The target is a deazaflavin-dependent oxidoreductase (nitroreductase family) from Nocardiaceae.

Target sequence (residues cited without a prefix): MLGPIGAPVILLTTTGRKSGQPRTQPLLYVHDGDTLYVIGSNFGQAHHPAWTGNLLAEPRATVAIAGERIRVRATPVTEEAVKESVFARFVEITGAYAAYRDRTTRDLRIFALTRD

Starting antibody Fv (heavy chain H: and light chain L:, each numbered sequentially): VH: QVQLVQSGGEVKKPGASVKVSCKASGYTSTYYLDSWVRQAPGQGLEWMGWIALYNGRTNYEQKFQGRVTMTTDTSTGTAYMELRSLTSDDTAVYYCARRYFGTKKKSSNYGIQVWGQGTTVTVSS VL: DIQLTQSPDSLAVSLGERATINCKSSQSLFFGPILKFELAWYQQKPGQPPKLLIYWTDKRASGVPDRFSGSGSGTDFTLTISSLQAEDVAVYYCQQDFFNIMTFGGGTKVDIK

Backbone model:
């Protein structure tokens, strides 16, 4: 997946829900103060990305950002007003998120990542 | 139907500034991204940057960094673009263009369907 | 930075004939396996703002006649007017907004032969 124009990307390592093994993937993110947000768009496909299910099962994770590794705890964002404002921040990065939203009926999972 | 109405044309001297307004008529929403695009006489379209109305965040094209300021007045639904240190190369028609980018589905907002009528700025000595 | 190169710069086509306009991107505009690229086409007549014709490579905007169609992928995109009408005399621009940074092609002027 592309982030070629210096788009803000982290490496998120989650615990595989079935395997118990570390799973690492690059994700676009937004921040609000010290809180990072990530969104499970999966290009608008019907299935949630596996990493979102991993975080629901084991909310402790690791983020690599700007050469630093940070232990974080993931919290699902459930409040609708917060989901709306965070989603708008992702669309500021790329309009593709609006297209992903329109291609699926599932709610796109958003997680707040805070230092553990 | 949303219409974008821009402020009237202006004649400026080199070194001056110009501030162009763009007001939405009709329905307003906080989740719009307004782009400014200019077109010099006989030339193509040149993107200058955007402003997100809901939070005032901006992204300026590198050529205009330091010379352009985009602002909003959410109470009136108005976006502003100010261009400073004008030269004759800044003579153009300036357009505002609006795109919805909120959480609600709005099929009409793929691509830029809503454009202002344009504001002619002439910079002459 | 992404650059869009249109060809030809100008085109003269007889009424009722096909007009074909090309747009080439300096980088691939691929956005994943399901979604089409955010490549749009605009029509502009003198003294008017641009009018959206095609978005997402091949989707016609509301009210745009069936004679307008778009196609392409990767770096190569095409606007086709299947049967040119008198009202189609205009300048046509391709445009992308990759990461909300807009780039326009240089334009193609279409005239009646």
């Amino acid at each position: 997946m592309l982030g070629p124009i210096g788009a803000p990307v982290i490496l998120l390592t989650t615990t595989g829900r079935k395997s118990g093994q570390p799973r690492t993937q690059p994700l676009l993110y937004v921040h609000d103060g010290d809180t990072l947000y990530v969104i499970g768009s999966n290009f608008g496909q019907a299935h949630h990305p596996a990493w979102t299910g991993n975080l629901l099962a084991e909310p402790r994770a690791t983020v690599a950002i700007a050469g630093e590794r940070i232990r974080v705890r993931a919290t699902p964002v459930t409040e609708e007003a917060v989901k709306e404002s965070v989603f708008a921040r992702f669309v500021e990065i790329t309009g593709a998120y609006a297209a992903y939203r329109d291609r699926t009926t599932r709610d796109l999972r958003i997680f707040a990542l805070t230092r553990d | 139907q949303v219409q974008l109405v821009q402020s009237g044309g202006e004649v400026k001297k080199p070194g001056a500034s110009v501030k162009v307004s763009c007001k939405a008529s009709g329905y307003t929403s906080t989740y719009y991204l307004d782009s400014w695009v200019r077109q010099a006489p006989g030339q193509g379209l040149e993107w200058m940057g955007w402003i997100a109305l809901y939070n005032g965040r901006t992204n300026y094209e590198q050529k205009f960094q330091g010379r352009v300021t985009m602002t909003t007045d959410t109470s009136t639904g108005t976006a502003y673009m100010e261009l400073r240190s004008l030269t004759s190369d800044d003579t153009a028609v300036y357009y505002c263009a609006r795109r919805y980018f909120g959480t609600k589905k709005k099929s009409s907002n793929y691509g830029i369907q809503v454009w202002g009528q344009g504001t002619t700025v002439t910079v002459s000595s | 930075d992404i650059q869009l190169t249109q060809s030809p710069d100008s085109l003269a086509v007889s009424l009722g004939e096909r007009a074909t306009i090309n747009c080439k991107s300096s980088q691939s505009l691929f956005f994943g396996p399901i979604l089409k690229f955010e490549l749009a086409w605009y029509q502009q007549k003198p003294g008017q703002p641009p009018k959206l014709l095609i978005y997402w490579t091949d989707k016609r905007a509301s009210g745009v006649p069936d004679r307008f169609s778009g196609s392409g992928s990767g770096t190569d995109f095409t606007l086709t007017i299947s049967s040119l009408q008198a009202e189609d005399v205009a300048v046509y621009y391709c445009q992308q907004d990759f990461f909300n940074i807009m780039t326009f092609g240089g334009g193609t002027k279409v005239d009646i032969k």

All structures and effects here are computed rather than measured, and real binding may differ.

The first round pairs H:A52V, at a CDR-H2 residue that only grazes the target's E92, with L:F30G, at a CDR-L1 residue with no stable contact. The variant is predicted to bind worse and is set aside. It has no reliable pose, and the old contacts are too sparse to explain why.

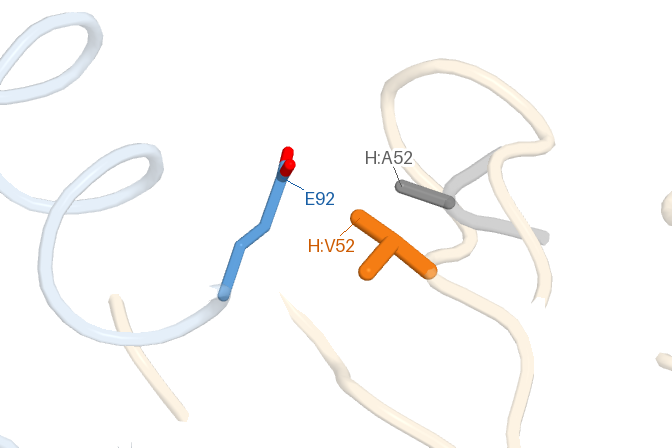
H:A52V beside E92, with the old side chain in gray, the new one in orange and the target in blue. Each close-up shows one of several predicted models, with close polar atoms joined by dashes; only those that persist from model to model count as bonds in the text.

Round two tries H:Y54L in CDR-H2. The tyrosine rests against A88 and E92 and hydrogen-bonds to E92 and the R89 backbone. The calculation disfavors the mutation, so the tyrosine stays. No dependable pose emerges, plausibly because leucine offers neither the flat ring nor the hydroxyl.

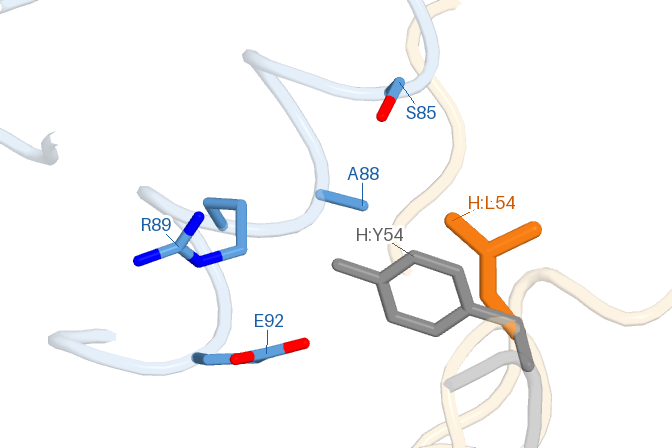
H:Y54L with S85, A88, R89 and E92.

Round three combines L:P33W and L:N100I. The CDR-L1 proline lies against F43, and the CDR-L3 asparagine hydrogen-bonds to the backbone of V91 and E92. The pair is predicted to bind far more weakly and is dropped. Its placement is uncertain. Isoleucine's side chain cannot make those bonds, though the bulky tryptophan may also be responsible.

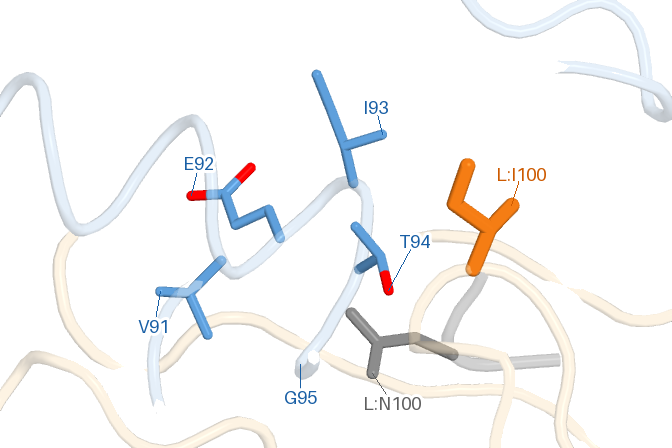
L:N100I, laid onto the earlier pose, with the stretch from V91 to G95.

Next come L:E38K, at a glutamate brushing G95 and A96, and L:F98W, at a phenylalanine with no lasting contact. The modelled interface deteriorates sharply, and neither is kept. The variant finds no convincing pose, and these slim contacts do not reveal whether reversed charge or added bulk is the cause.

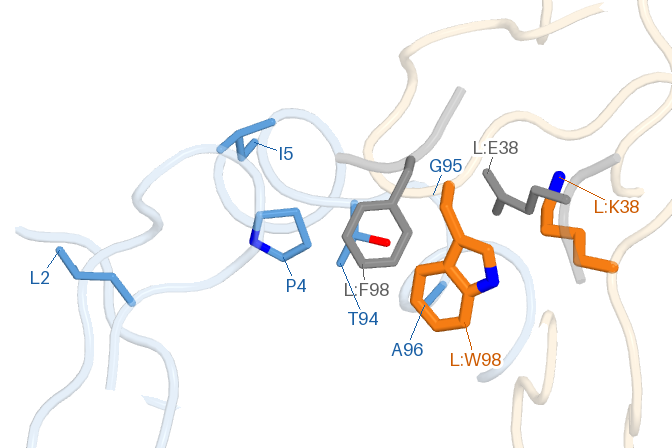
L:F98W and L:E38K with L2, P4, I5, T94, G95 and A96.

Round five makes H:Y54D, L:G32P and L:I34D. The tyrosine still engages A88, R89 and E92, the glycine has no regular partner, and the isoleucine meets Q45 and R103. This combination is expected to reduce affinity, leaving the starting design as the current lead. H:D54 forms a salt bridge with R89 but sits near the like-charged E92, while L:P32 and L:D34 only skim Y100 and R103, respectively. Repulsion and lost packing probably outweigh the new bridge.

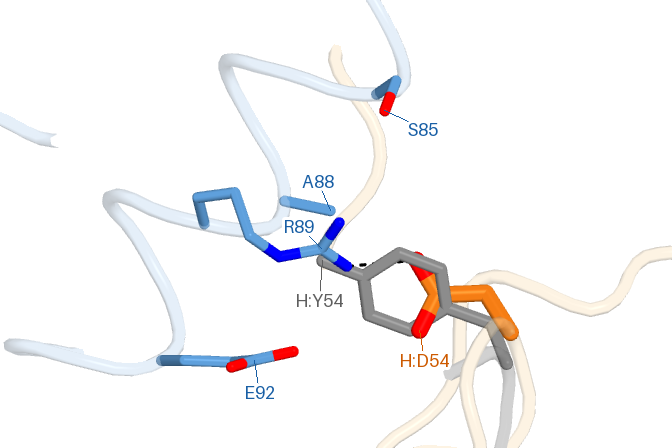
H:Y54D with S85, A88, R89 and E92.

Round six joins H:A52Y, at the alanine grazing E92, to H:R57E, at a CDR-H2 arginine pressed against the likewise positive R89. The calculation strongly disfavors them, and both are discarded. With no trustworthy pose, one can only suspect that tyrosine crowds the site or that glutamate repels E92.

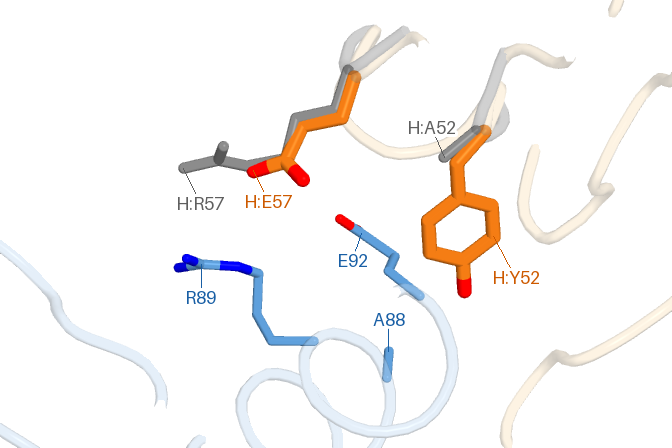
H:R57E and H:A52Y, laid onto the earlier pose, with A88, R89 and E92.

Round seven changes that same arginine beside R89 on its own, with H:R57K. The variant is predicted to bind better and becomes the current lead. The pose shifts, and the lysine forms a salt bridge with E92. H:Y31 gains contact with E84, while H:Y110 loses a hydrogen bond to D102. The likely benefit is that a positive charge now faces an acidic partner instead of another arginine.

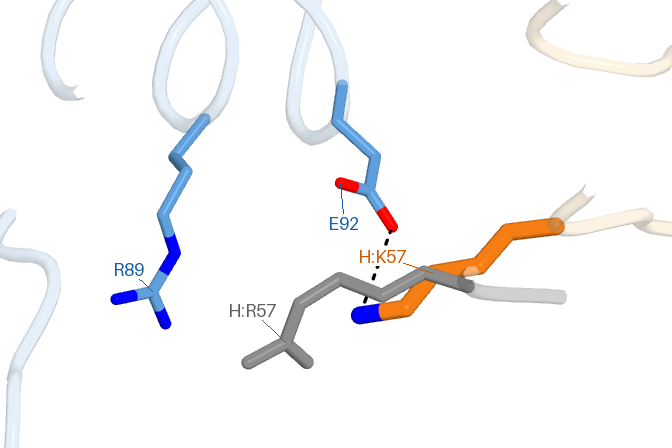
H:R57K with R89 and E92.

In round eight, H:K57Y replaces the lysine bridging to E92, and L:F99Y alters a CDR-L3 ring nestled against I5, A7, I93 and T94. Predicted binding is much worse, so the current lead stands. L:Y99 hydrogen-bonds to the A7 backbone but leaves I5 and T94. H:Y57 hardly reaches E92, and H:N55 loses its hydrogen bond there too. The weakened hold on E92 is a plausible cause, though the mutations are not tested apart.

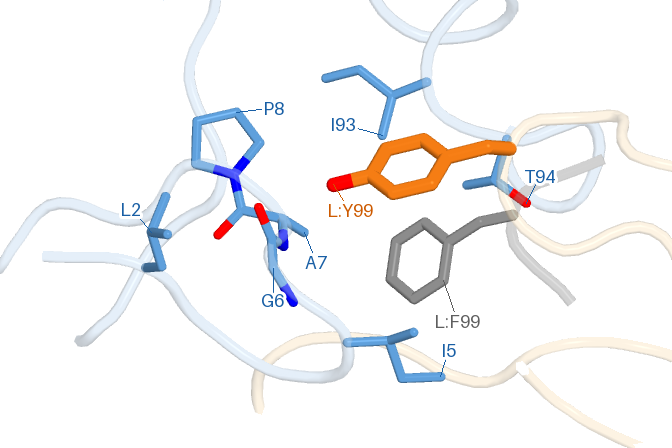
L:F99Y with L2, I5 through P8, I93 and T94.

Round nine makes H:G102S, H:T103I and H:K105P in CDR-H3. The glycine's backbone bonds to R101, the threonine touches E84, and the lysine lies along R101 and bonds to the T104 backbone. The modelled interface improves, and all three are carried forward. H:S102 hydrogen-bonds to E84. H:I103 fits against K83, E84, F87 and L108, with backbone bonds to E84 and R101, and H:P105 meets R101 and T105. Isoleucine probably fills this partly hydrophobic recess better, and proline may steady the loop, but the credit is shared.

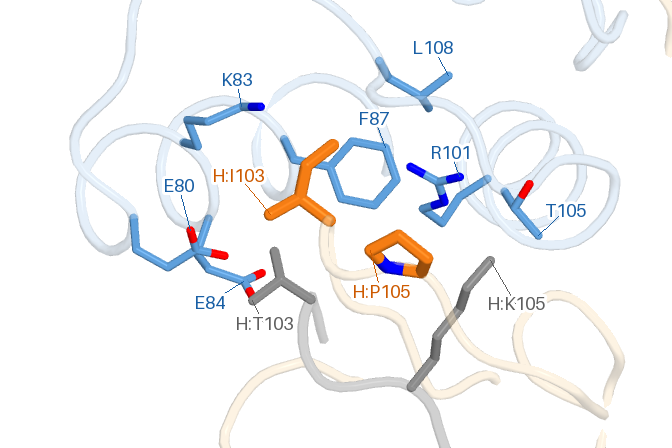
H:T103I and H:K105P with E80, K83, E84, F87, R101, T105 and L108.

Round ten introduces H:S102A, H:K104P and L:F99L, at residues that bond to E84, touch E80 and touch I93, respectively. The set is expected to reduce affinity greatly and is not retained. No credible pose is found. The missing hydroxyl, the added backbone constraint and the lost aromatic ring could each contribute.

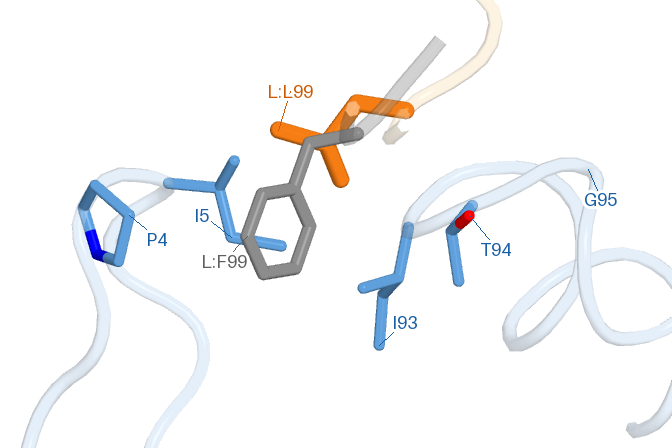
L:F99L, laid onto the earlier pose, with P4, I5, I93, T94 and G95.

Round eleven tests H:G111H and H:I112M in CDR-H3. The glycine lightly touches A98 and A99, and the isoleucine has no consistent contact. The calculation favors this variant, which becomes the current lead. Neither new side chain holds the target, but H:Y54 gains packing against E92, H:K106 meets T105, and H:S108 hydrogen-bonds to D102. The effect seems indirect, perhaps through the shape of the loop.

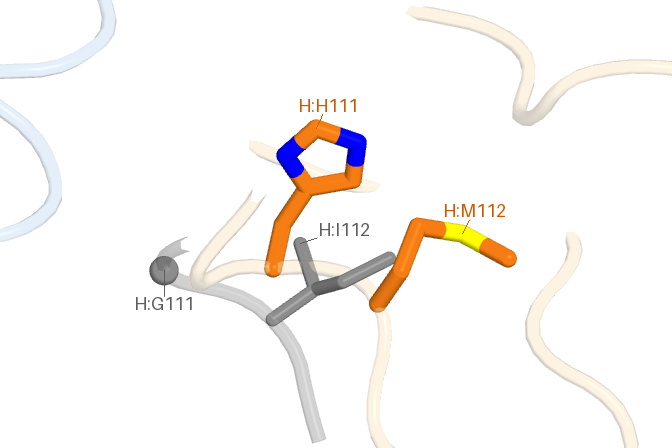
H:G111H and H:I112M, with the old binder laid onto the new pose and no target residue near enough to draw.

Round twelve applies H:I103M, at the isoleucine seated among K83, E84, F87 and L108, and H:K106T, at the lysine touching T105. The variant is predicted to bind much more weakly and is rejected. Methionine keeps the same partners, but threonine loses the target, H:P105 leaves R101, and the H:S108 bond to D102 disappears. This suggests a loosened loop, which either mutation could cause.

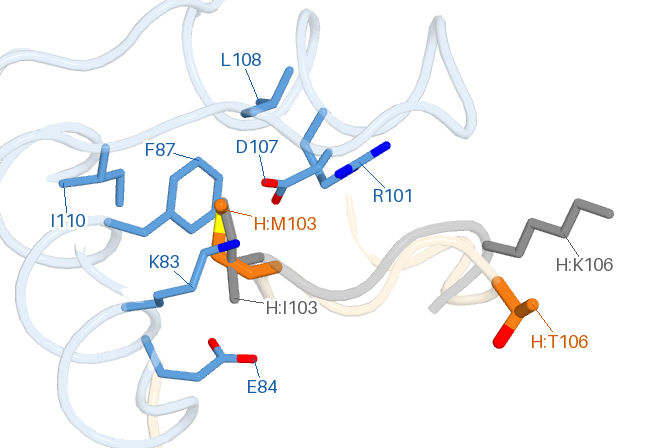
H:I103M and H:K106T with K83, E84, F87, R101, D107, L108 and I110.

Round thirteen makes L:L35G and L:K36V in CDR-L1. In the current lead, the leucine sits among L28, T94, Y97 and Y100, while the lysine leans on F43 and bonds through its backbone to Y100. The modelled interface deteriorates badly, so both original residues remain. Neither replacement keeps a stable contact, and neighboring L:I34 and L:F37 lose packing too. The smaller residues probably leave a hydrophobic patch uncovered.

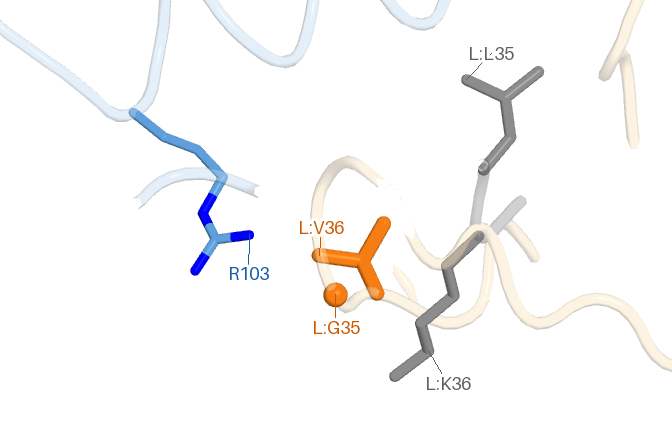
L:L35G and L:K36V with R103, the old binder laid onto the new pose.

Round fourteen combines H:Y110W, L:F98L and L:F99W. H:Y110 covers V91, G95 and A98 and has a backbone bond to D102. L:F98 touches P4, and L:F99 touches P4, A7, I93 and T94. The result is heavily disfavored by the calculation and goes no further. H:W110 keeps its partners and adds A99, but L:L98 loses contact, and L:W99 gives up A7 and I93 while reaching G3. CDR-L1 also slips from V9, P26 and L28, so a poorer light-chain fit may be the cost.

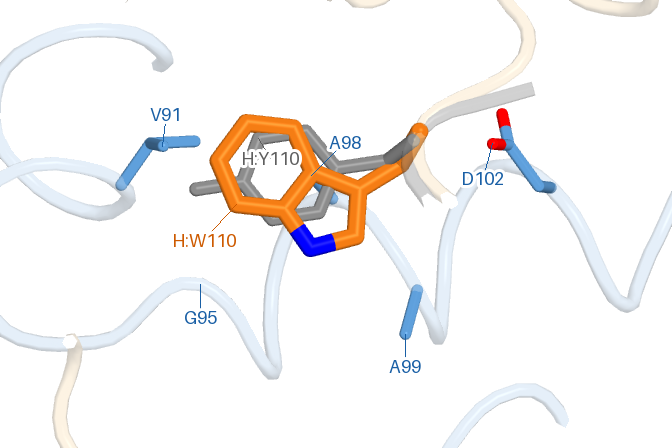
H:Y110W with V91, G95, A98, A99 and D102.

Round fifteen brings H:N109K, L:P33Y and L:N100S. H:N109 grazes D102, L:P33 rests on P26, and L:N100 touches T94 and bonds to the backbone of V91, E92 and G95. The variant is predicted to bind far worse, and the current lead is unchanged. The lysine finds no partner, the tyrosine only brushes P26 and F43, and the serine loses E92 and T94. Serine may be too short to replace the amide, although several CDR-H3 contacts also vanish.

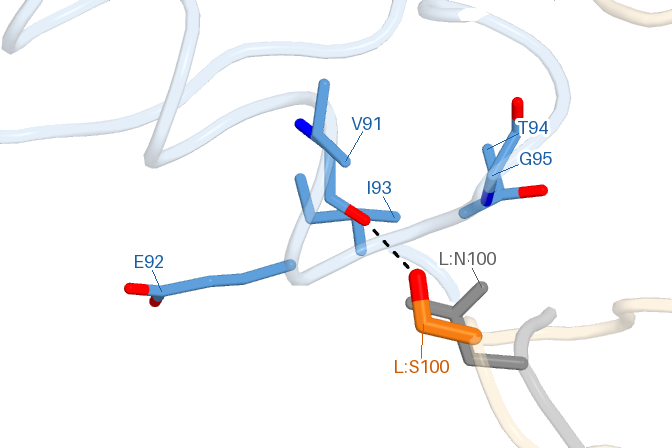
L:N100S with V91 through G95.

Round sixteen restores two starting residues with H:S102G and H:I103T, replacing the serine bonded to E84 and the isoleucine in the K83, E84, F87 and L108 recess. A large drop in affinity is expected, and the reversal is not adopted. The glycine regains its backbone bond to R101, but the threonine touches only E84 and F87, and the loop lets go of T105. The serine and isoleucine thus appear to matter as a pair, even with H:P105 present.

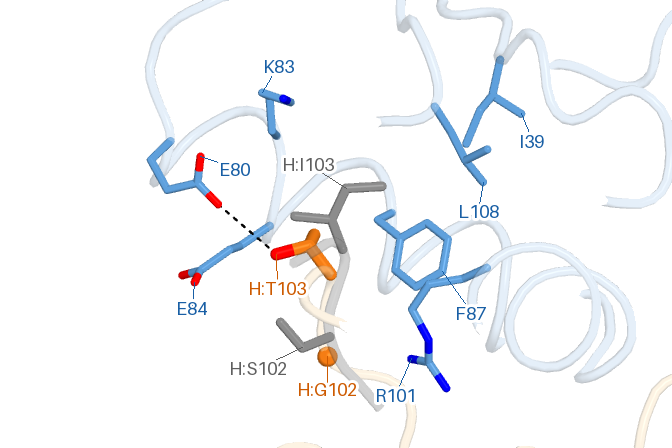
H:I103T and H:S102G with I39, E80, K83, E84, F87, R101 and L108.

The best design overall comes from round eleven and carries H:R57K, H:G102S, H:T103I, H:K105P, H:G111H and H:I112M. It has a confidently modelled interface and is predicted to bind far more tightly than the start.

Final sequence: VH: QVQLVQSGGEVKKPGASVKVSCKASGYTSTYYLDSWVRQAPGQGLEWMGWIALYNGKTNYEQKFQGRVTMTTDTSTGTAYMELRSLTSDDTAVYYCARRYFSIKPKSSNYHMQVWGQGTTVTVSS VL: DIQLTQSPDSLAVSLGERATINCKSSQSLFFGPILKFELAWYQQKPGQPPKLLIYWTDKRASGVPDRFSGSGSGTDFTLTISSLQAEDVAVYYCQQDFFNIMTFGGGTKVDIK

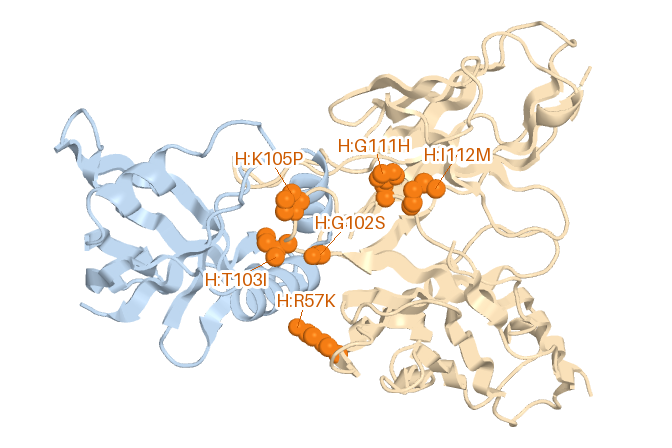
The whole final complex, with the target in pale blue, the binder in pale orange and the changed side chains as orange spheres.

The predictions favor a binder that surrounds E92 with hydrogen-bonding groups and a positive charge, here H:Y54, H:N55 and H:K57, while the amide of L:N100 engages the nearby backbone. Along CDR-H3, they favor a small hydroxyl for E84 at H:102, paired with a branched hydrophobic side chain at H:103 for the recess by F87 and L108, in a loop that also reaches R101, D102 and T105. The light chain supplies hydrophobic cover, with L:L35 against L28, Y97 and Y100, and L:F99 against P4, A7 and I93.

Although mostly tested in combination, the changes to avoid appear to be acidic residues near E92, shrinking L:L35 and L:K36, and replacing H:Y54, L:F99 or L:N100. Among the mutations carried forward, only H:R57K is isolated, making lysine opposite E92 the clearest single predicted gain.